# Side-chain changes in a nanobody designed against a YlxR protein

The target is a YlxR domain-containing protein from the Terrabacteria group.

Target sequence: MKAKKVPLRQCIGCMEGKPKKELIRIVRTPDGEIKIDRTGKAAGRGAYLCDCMECLNKAQKKKALNRAFQQDIGDEIYGKLYEELKNNG

Starting nanobody, numbered sequentially rather than by an antibody scheme: EVQLVESGGGLVQPGRSLTLSCAASGFAVEFYRMGWYRQAPGKQRELVAAILDSAIKYADSVKGRFTISRDNAKNSIYLQMNSLRPEDTALYYCARREFGGYEYERYYWGQGTQVTVSS

Structure prediction before any mutation:
């Protein structure tokens, strides 16, 4: 195993720090679309989340994406993210 | 600590049915991508069925014969296997599967339960 110099990111749901690769990235693209980025390479501002419904539920309840993206994020966007998670992206 | 314990495997004749069970502890199955996988001798482990919330997926080879289900109160998932064939003979595993970025995957595996379909 390589030396542990892995950057950590905080899951916006449970607030636990984890290696960036272990988290799914939610990106706001330059066009303003909010979607799951499983590559980690999509252009735009990112937020990080554990791959579980509980963490997305927590993030929605506390409006974590609103703070991360500094904009009003409606429930329909969270709903689209739920569907993306469920469809095994 | 995440633990998965499979049960219900056995020796059965072709055409018969079995139900596999997977009891989970350390997390709630309701919120995670859960699935059944199988590995026959000399073959790679393959997905049989997966469930996340209301979304269900089956391997083509088992569609119409196998049914995955979840019981949140018992923190368990199940695999109902009908019309069993010799080709279904395998070690069956319960798993929790997680994705991340950069093609990262992580599995939490049970010990497996043997299903043998033979005359």
């Amino acid at each position: 195993m390589k030396a542990k110099k892995v950057p950590l990111r905080q899951c916006i749901g449970c607030m636990e720090g984890k290696p960036k690769k272990e988290l799914i990235r939610i990106v706001r693209t330059p066009d303003g679309e909010i979607k799951i980025d499983r590559t980690g390479k999509a252009a735009g501002r990112g937020a990080y989340l554990c791959d579980c419904m509980e963490c997305l539920n927590k993030a929605q309840k506390k409006k974590a994406l609103n703070r991360a993206f500094q904009q009003d994020i409606g429930d329909e966007i969270y709903g689209k993210l739920y569907e993306e998670l469920k469809n095994n992206g | 600590e995440v633990q998965l314990v499979e049960s219900g495997g056995g020796l059965v004749q072709p055409g018969r049915s079995l139900t596999l069970s997977c009891a989970a502890s350390g997390f709630a199955v309701e919120f995670y991508r859960m699935g059944w996988y199988r590995q026959a001798p000399g073959k790679q482990r393959e997905l049989v069925a997966a469930i996340l919330d209301s979304a269900i997926k089956y391997a083509d080879s088992v569609k119409g014969r196998f049914t995955i289900s979840r019981d949140n109160a018992k923190n368990s998932i199940y695999l109902q296997m009908n019309s069993l064939r010799p080709e279904d003979t395998a070690l069956y595993y319960c798993a929790r599967r997680e994705f991340g970025g950069y093609e990262y995957e992580r599995y939490y595996w049970g010990q497996g339960t043997q299903v043998t379909v033979s005359s």

Every structure and binding outcome described here comes from computation, not from experiment.

## 1. F99→L and Y104→D

The first candidate makes two changes in the binder's CDR3 loop, F99→L and Y104→D, and greatly underperforms the starting baseline in silico. In the baseline, F99 rests against target N88 and hydrogen-bonds through its backbone to target D51, while Y104 lies against target K21 and E22. The candidate cannot be placed reliably on the target. Losing the aromatic rings may matter, as may bringing a negative charge near E22, but the effects cannot be separated.

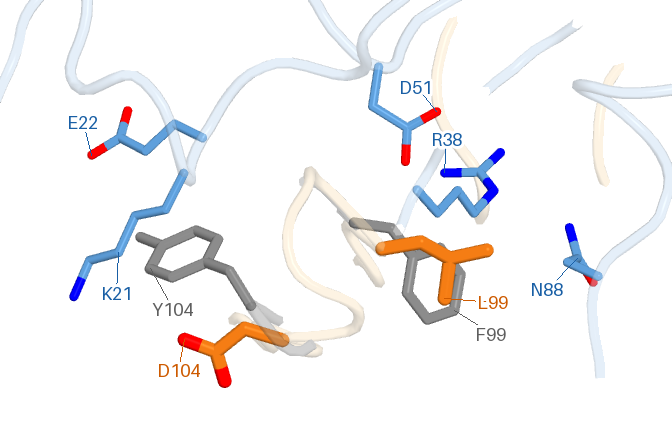
F99→L and Y104→D near target K21, E22, D51 and N88, with old side chains gray, new ones orange and target residues blue. Dashes in these pictures mark polar contacts in a single prediction; the text goes by what most predictions agree on, which may be fewer bonds.

## 2. G101→L

G101→L, in CDR3, is predicted to strengthen binding. Glycine offers only backbone hydrogen bonds to target K21 and L23. Leucine keeps them and adds packing against target K20, R38 and Y48. The tyrosine ring and the hydrocarbon stems of lysine and arginine probably suit a nonpolar side chain, outweighing the loss of binder F99's contact with target N88. This candidate becomes the baseline.

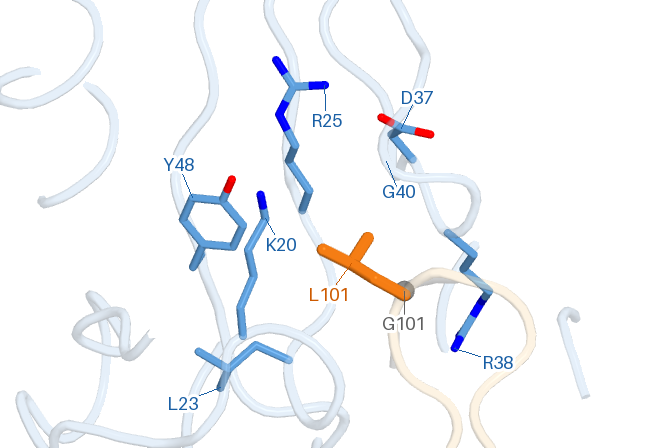
G101→L among target K20, L23, R38 and Y48.

## 3. R33→A

With R33→A in CDR1, predicted binding weakens sharply. The arginine forms a salt bridge with target D51 and hydrogen-bonds to the target backbone at L85 and N88, despite lying near the target's positively charged R38. Alanine's methyl group can make none of these bonds, which may explain why the candidate has no dependable pose.

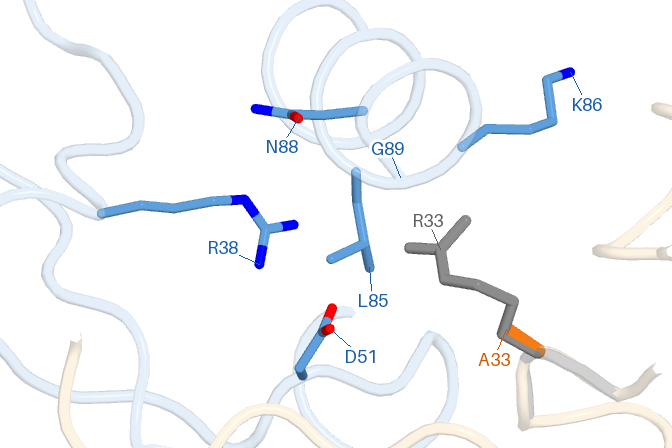
R33→A overlaid on the baseline pose, near target R38, D51, L85 and N88.

## 4. R33→Y and G100→E

Pairing R33→Y in CDR1 with G100→E in CDR3 gives a candidate that underperforms badly in silico. Its placement on the target is uncertain. Tyrosine lacks the charge to pair with target D51, and glutamate adds bulk and charge where glycine only grazes target K21 through I24 and R38. Either change could be responsible.

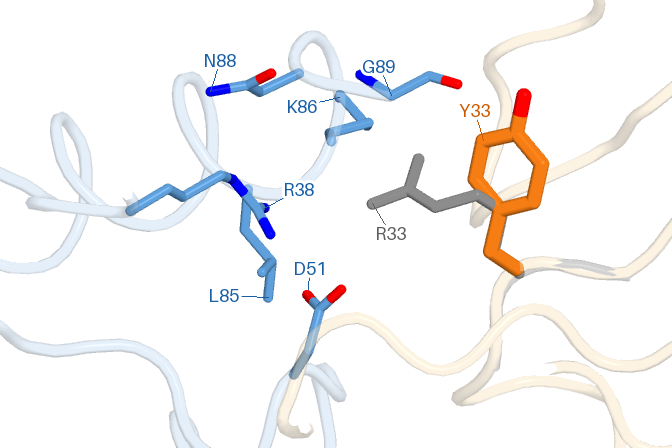
R33→Y overlaid on the baseline pose, near target R38, D51, L85 and N88.

## 5. F31→L and S54→T

The candidate carrying F31→L in CDR1 and S54→T in CDR2 outperforms the baseline in silico. Like phenylalanine, leucine sits against the target helix at M53 and E54 and shares a backbone hydrogen bond with M53. Threonine gives up serine's hydrogen bond to target K86, while binder Y32 gains packing against target E54. A smaller residue at 31 may let its neighbor settle against the helix, though this comparison isolates neither change. Both are carried into the new baseline.

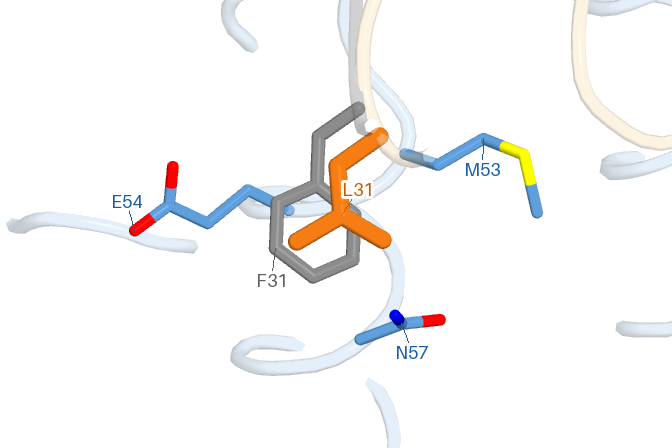
F31→L beside target M53, E54 and N57.

## 6. F99→K and L101→G

Together, F99→K and L101→G in CDR3 are predicted to weaken binding greatly. Lysine reaches the backbone of target N88, but the backbone bond from position 99 to target D51 disappears. Glycine sheds leucine's packing against target K20, R38, G40 and Y48, and binder Y102 loses contacts with target K20, K21 and T39. New hydrogen bonds elsewhere apparently fail to compensate.

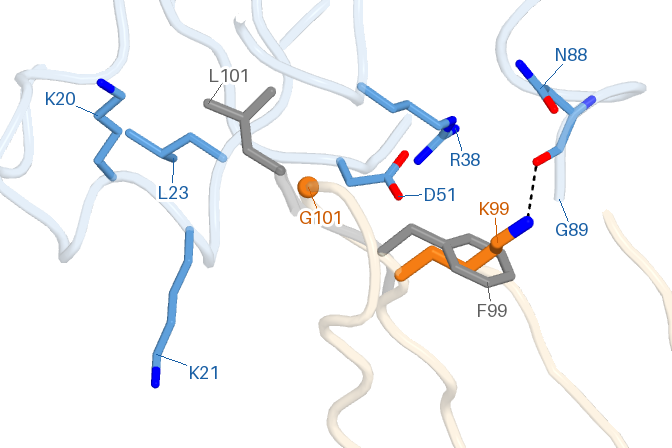
F99→K and L101→G with target K20, R38, D51, N88 and G89.

## 7. L31→D

L31→D in CDR1 underperforms by a wide margin in silico. The backbone bond to target M53 survives, but the packing against that methionine does not. Aspartate also puts a negative charge beside target E54, and binder Y32 loses its hold on that glutamate. Repulsion and lost nonpolar contact are the likely costs.

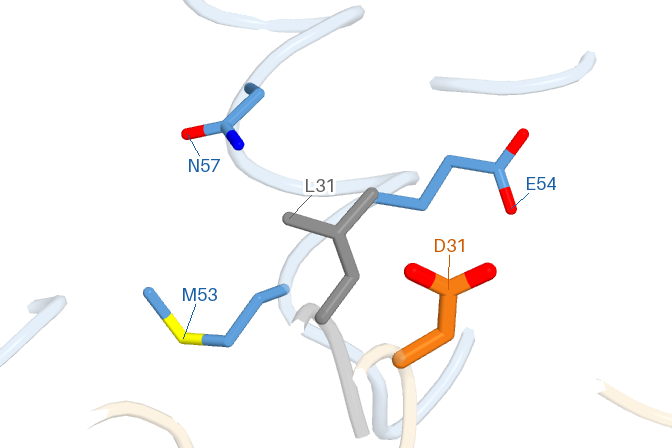
L31→D beside target M53, E54 and N57.

## 8. A55→S and F99→Y

A55→S in CDR2 and F99→Y in CDR3 leave predicted binding essentially unchanged. Each adds a hydroxyl group that finds no new partner on the target. Position 55 still only skims target K86 and N87, and tyrosine retains phenylalanine's backbone bond to target D51 and contact with target G89. Neither change is kept.

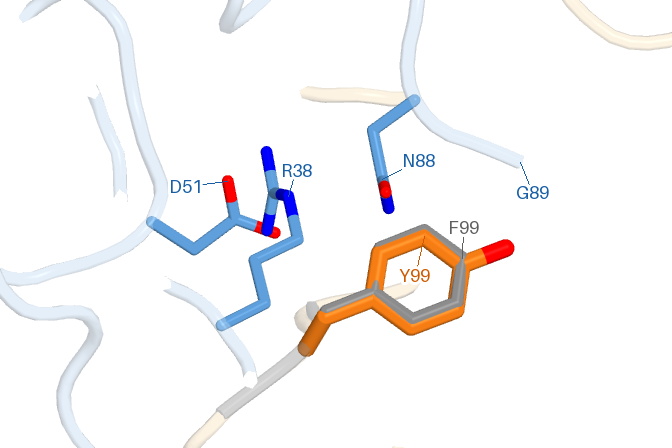
F99→Y near target R38, D51, N88 and G89.

## 9. Y32→T

Y32→T in CDR1 is predicted to weaken binding substantially. Tyrosine lies against target C52 and E54 and hydrogen-bonds to the latter, whereas threonine scarcely reaches C52. Both residues carry a hydroxyl, so the ring's length and broad surface seem to be what count.

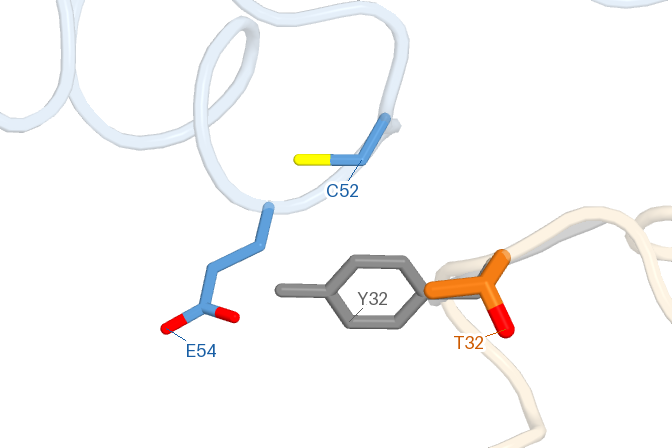
Y32→T beside target C52 and E54.

## 10. R33→L

The R33→L candidate, altered in CDR1, falls far below the baseline in silico. No reliable bound arrangement emerges. Leucine supplies nonpolar bulk but cannot replace arginine's salt bridge to target D51 or its hydrogen bond to the backbone of target L85, suggesting that this position needs more than volume.

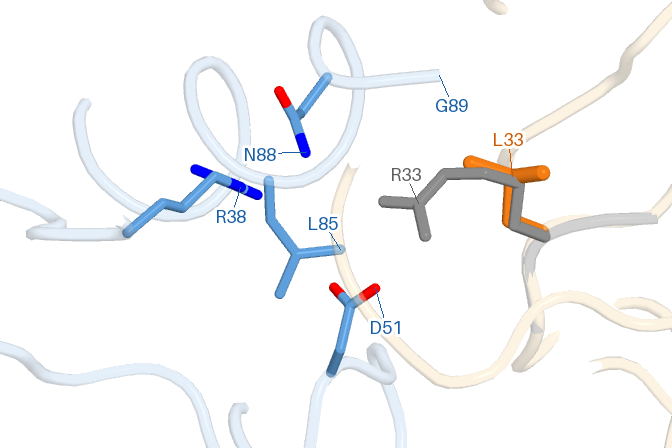
R33→L overlaid on the baseline pose, near target R38, D51, L85 and G89.

## 11. T54→Q

With T54→Q in CDR2, the candidate roughly matches the baseline in silico. Threonine only brushes target K86, and glutamine makes no persistent contact, so there appears to be little at stake. The baseline keeps T54.

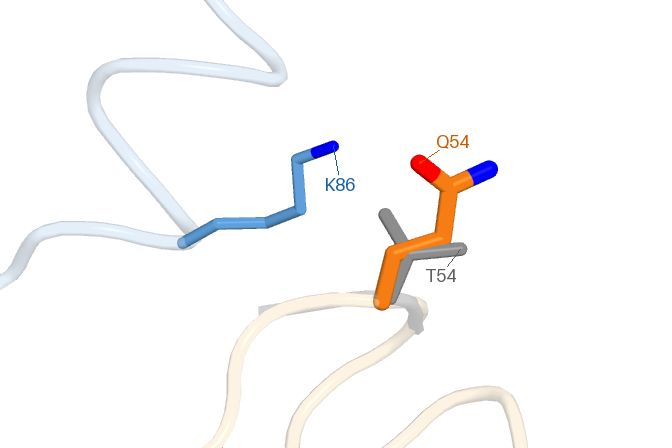
T54→Q near target K86.

## 12. L31→F and Y102→L

Combining L31→F in CDR1 with Y102→L in CDR3 weakens predicted binding considerably. Phenylalanine makes the same contacts as leucine with target M53 and E54. At 102, leucine preserves the backbone bond to target R38 and the contact with target T39, but loses tyrosine's hydrogen bond to target K20 and packing against target K21. Binder L101 also loses contact with target Y48. The visible losses cluster in CDR3, although a contribution from position 31 cannot be excluded.

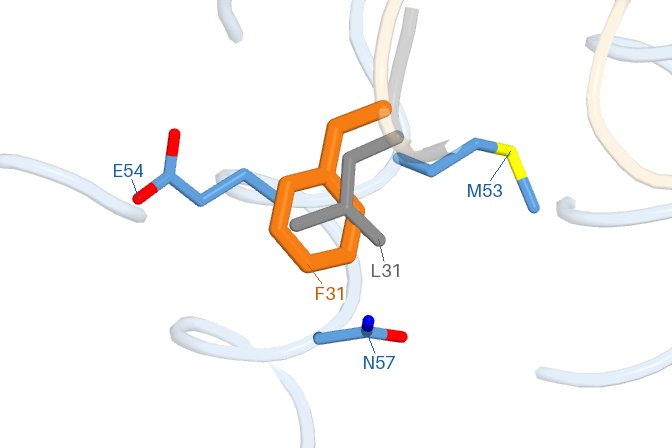
L31→F beside target M53, E54 and N57.

## 13. F99→R

F99→R in CDR3 outperforms the baseline in silico. Arginine keeps the backbone bond to target D51, adds one to target R38, and trades contact with target G89 for packing and a hydrogen bond with target N88. Its long, polar side chain seems to suit the target's C-terminal tail well enough to offset the nearby positive charge of R38. This candidate becomes the baseline.

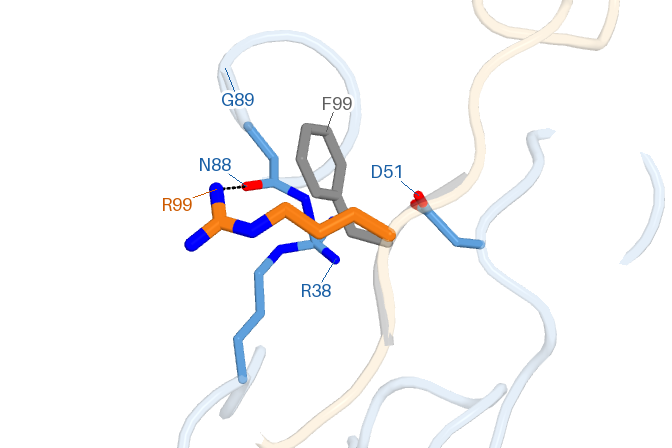
F99→R near target R38, D51, N88 and G89.

## 14. L101→W

L101→W in CDR3 is predicted to weaken binding. Tryptophan still meets target K20 and Y48, but leans against target K21 and G40 instead of R38. Binder R99 loses its backbone bond to R38, and binder Y102 loses contacts with K20 and K21. The large ring probably fits at its neighbors' expense.

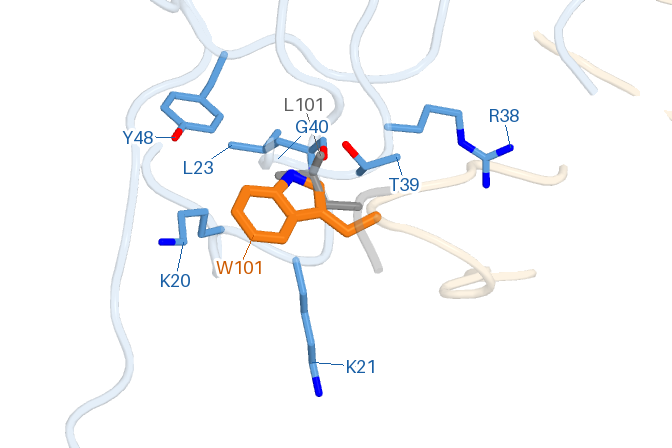
L101→W among target K20, K21, R38, G40 and Y48.

## 15. R99→F and L101→G

Returning CDR3 to its starting sequence with R99→F and L101→G makes the candidate underperform severely in silico. The changes remove the arginine that bonds to target N88 and the leucine that nestles against target K20, R38 and Y48. The resulting pose is too uncertain to show what each loss contributes.

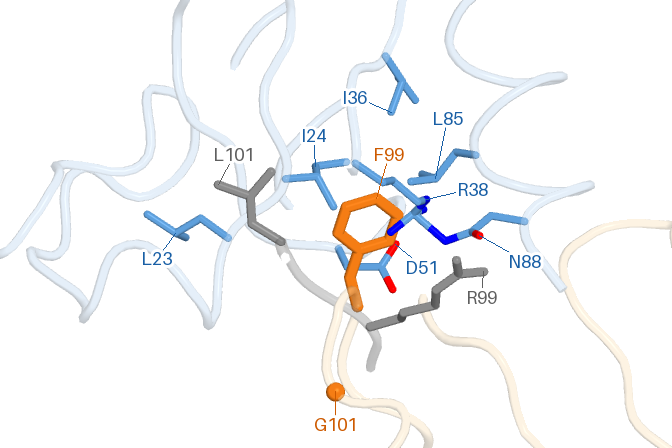
R99→F and L101→G overlaid on the baseline pose, near target L23, R38, D51 and N88.

## 16. Y32→R and D53→E

Predicted binding is much weaker with Y32→R in CDR1 and D53→E in CDR2. Arginine forms a salt bridge with target E54 but lacks tyrosine's packing against it. Glutamate retains aspartate's salt bridge with target K86 but no longer touches target M53. Farther away, the bridge between binder R106 and target E22 disappears, as does binder R99's backbone bond to target R38. A new charge pair evidently need not improve the whole interface, though neither change can be blamed alone.

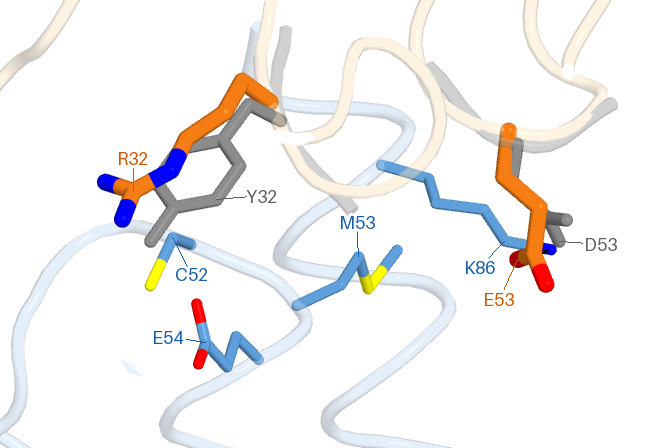
Y32→R and D53→E with target C52, M53, E54 and K86.

## 17. K57→Q

K57→Q in CDR2 greatly underperforms in silico. Lysine has only a glancing contact with target G89, whereas glutamine lies against target N88 and hydrogen-bonds to it. However, binder R33 now also bonds to N88 and loses its salt bridge with target D51, and binder Y32 loses packing against target E54. The local gain may come at the price of more valuable contacts.

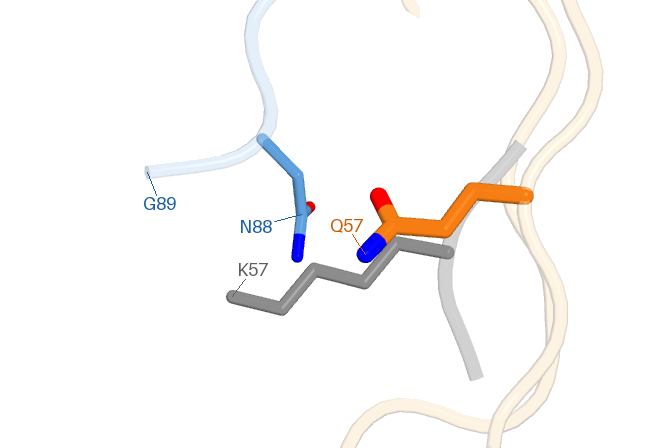
K57→Q near target N88 and G89.

## 18. R33→L

R33→L in CDR1, now made in a baseline containing R99, is predicted to weaken binding. Leucine finds no lasting partner, so the bonds to target D51 and L85 vanish. Binder R99 and Y102 also lose their backbone bonds to target R38. The penalty is smaller than in candidate 10, perhaps because R99 helps hold the same region of the target.

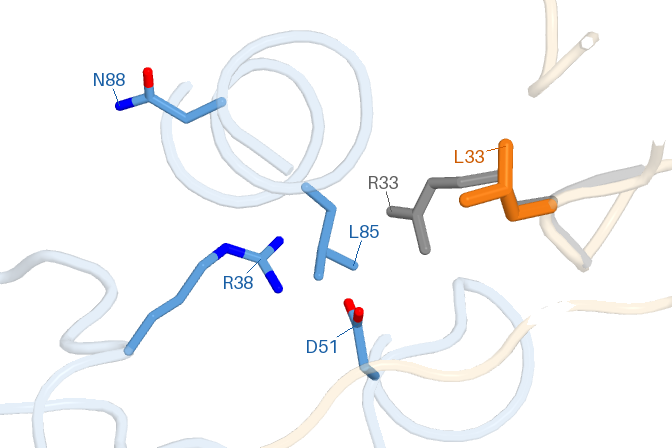
R33→L near target R38, D51, L85 and N88.

## 19. L101→G

Made alone, L101→G in CDR3 underperforms heavily in silico. The backbone bonds to target K21 and L23 remain, but the packing against target K20, R38 and Y48 is gone. So are the bonds from binder Y102 to target K20 and from binder R106 to target E22. Leucine appears to brace the loop as well as fill space, and its removal plausibly contributes to the results of candidates 6 and 15.

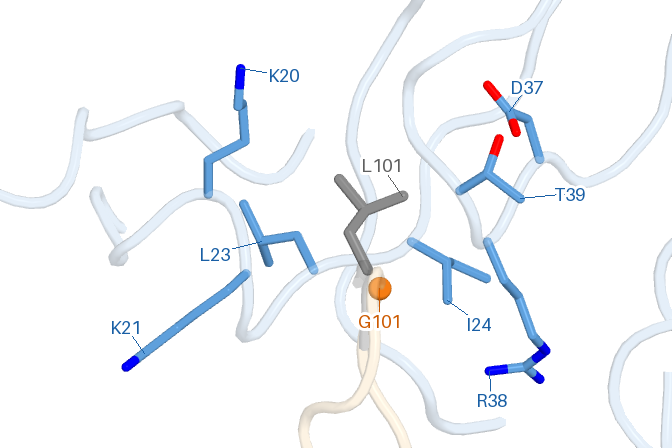
L101→G among target K20, K21, L23 and R38.

## The resulting design

The best design is candidate 13, which carries F31→L, S54→T, F99→R and G101→L. It far outperforms the start in silico, and its interface is predicted with confidence.

Final sequence: EVQLVESGGGLVQPGRSLTLSCAASGFAVELYRMGWYRQAPGKQRELVAAILDTAIKYADSVKGRFTISRDNAKNSIYLQMNSLRPEDTALYYCARRERGLYEYERYYWGQGTQVTVSS

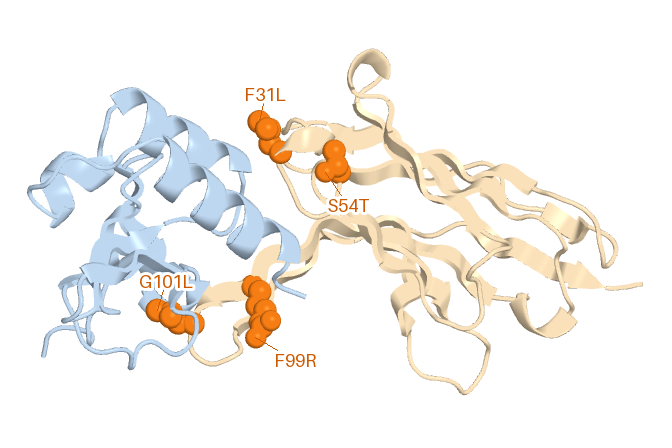
The final complex, with the target pale blue, the binder pale orange and the side chains changed from the start as orange spheres.

## What this target wants from a binder

In CDR1, the predictions favor leucine at 31 against target M53, tyrosine at 32 against target C52 and E54, and arginine at 33 paired with target D51. In CDR2, binder L52 and D53 meet target M53 and K86, and lysine is preferred to glutamine at 57. Positions 54 and 55 tolerate the polar replacements tried.

In CDR3, the predictions favor arginine at 99, reaching target N88, and a medium-sized nonpolar residue, leucine, at 101 among target K20, R38 and Y48. Binder Y102, Y104 and R106 cover the target helix from K20 to E22, although none is tested alone.

The models argue against a negative charge at 31, a short side chain at 32, loss of the arginine at 33, and either glycine or tryptophan at 101. They also disfavor gaining a polar contact at the cost of established packing or salt bridges.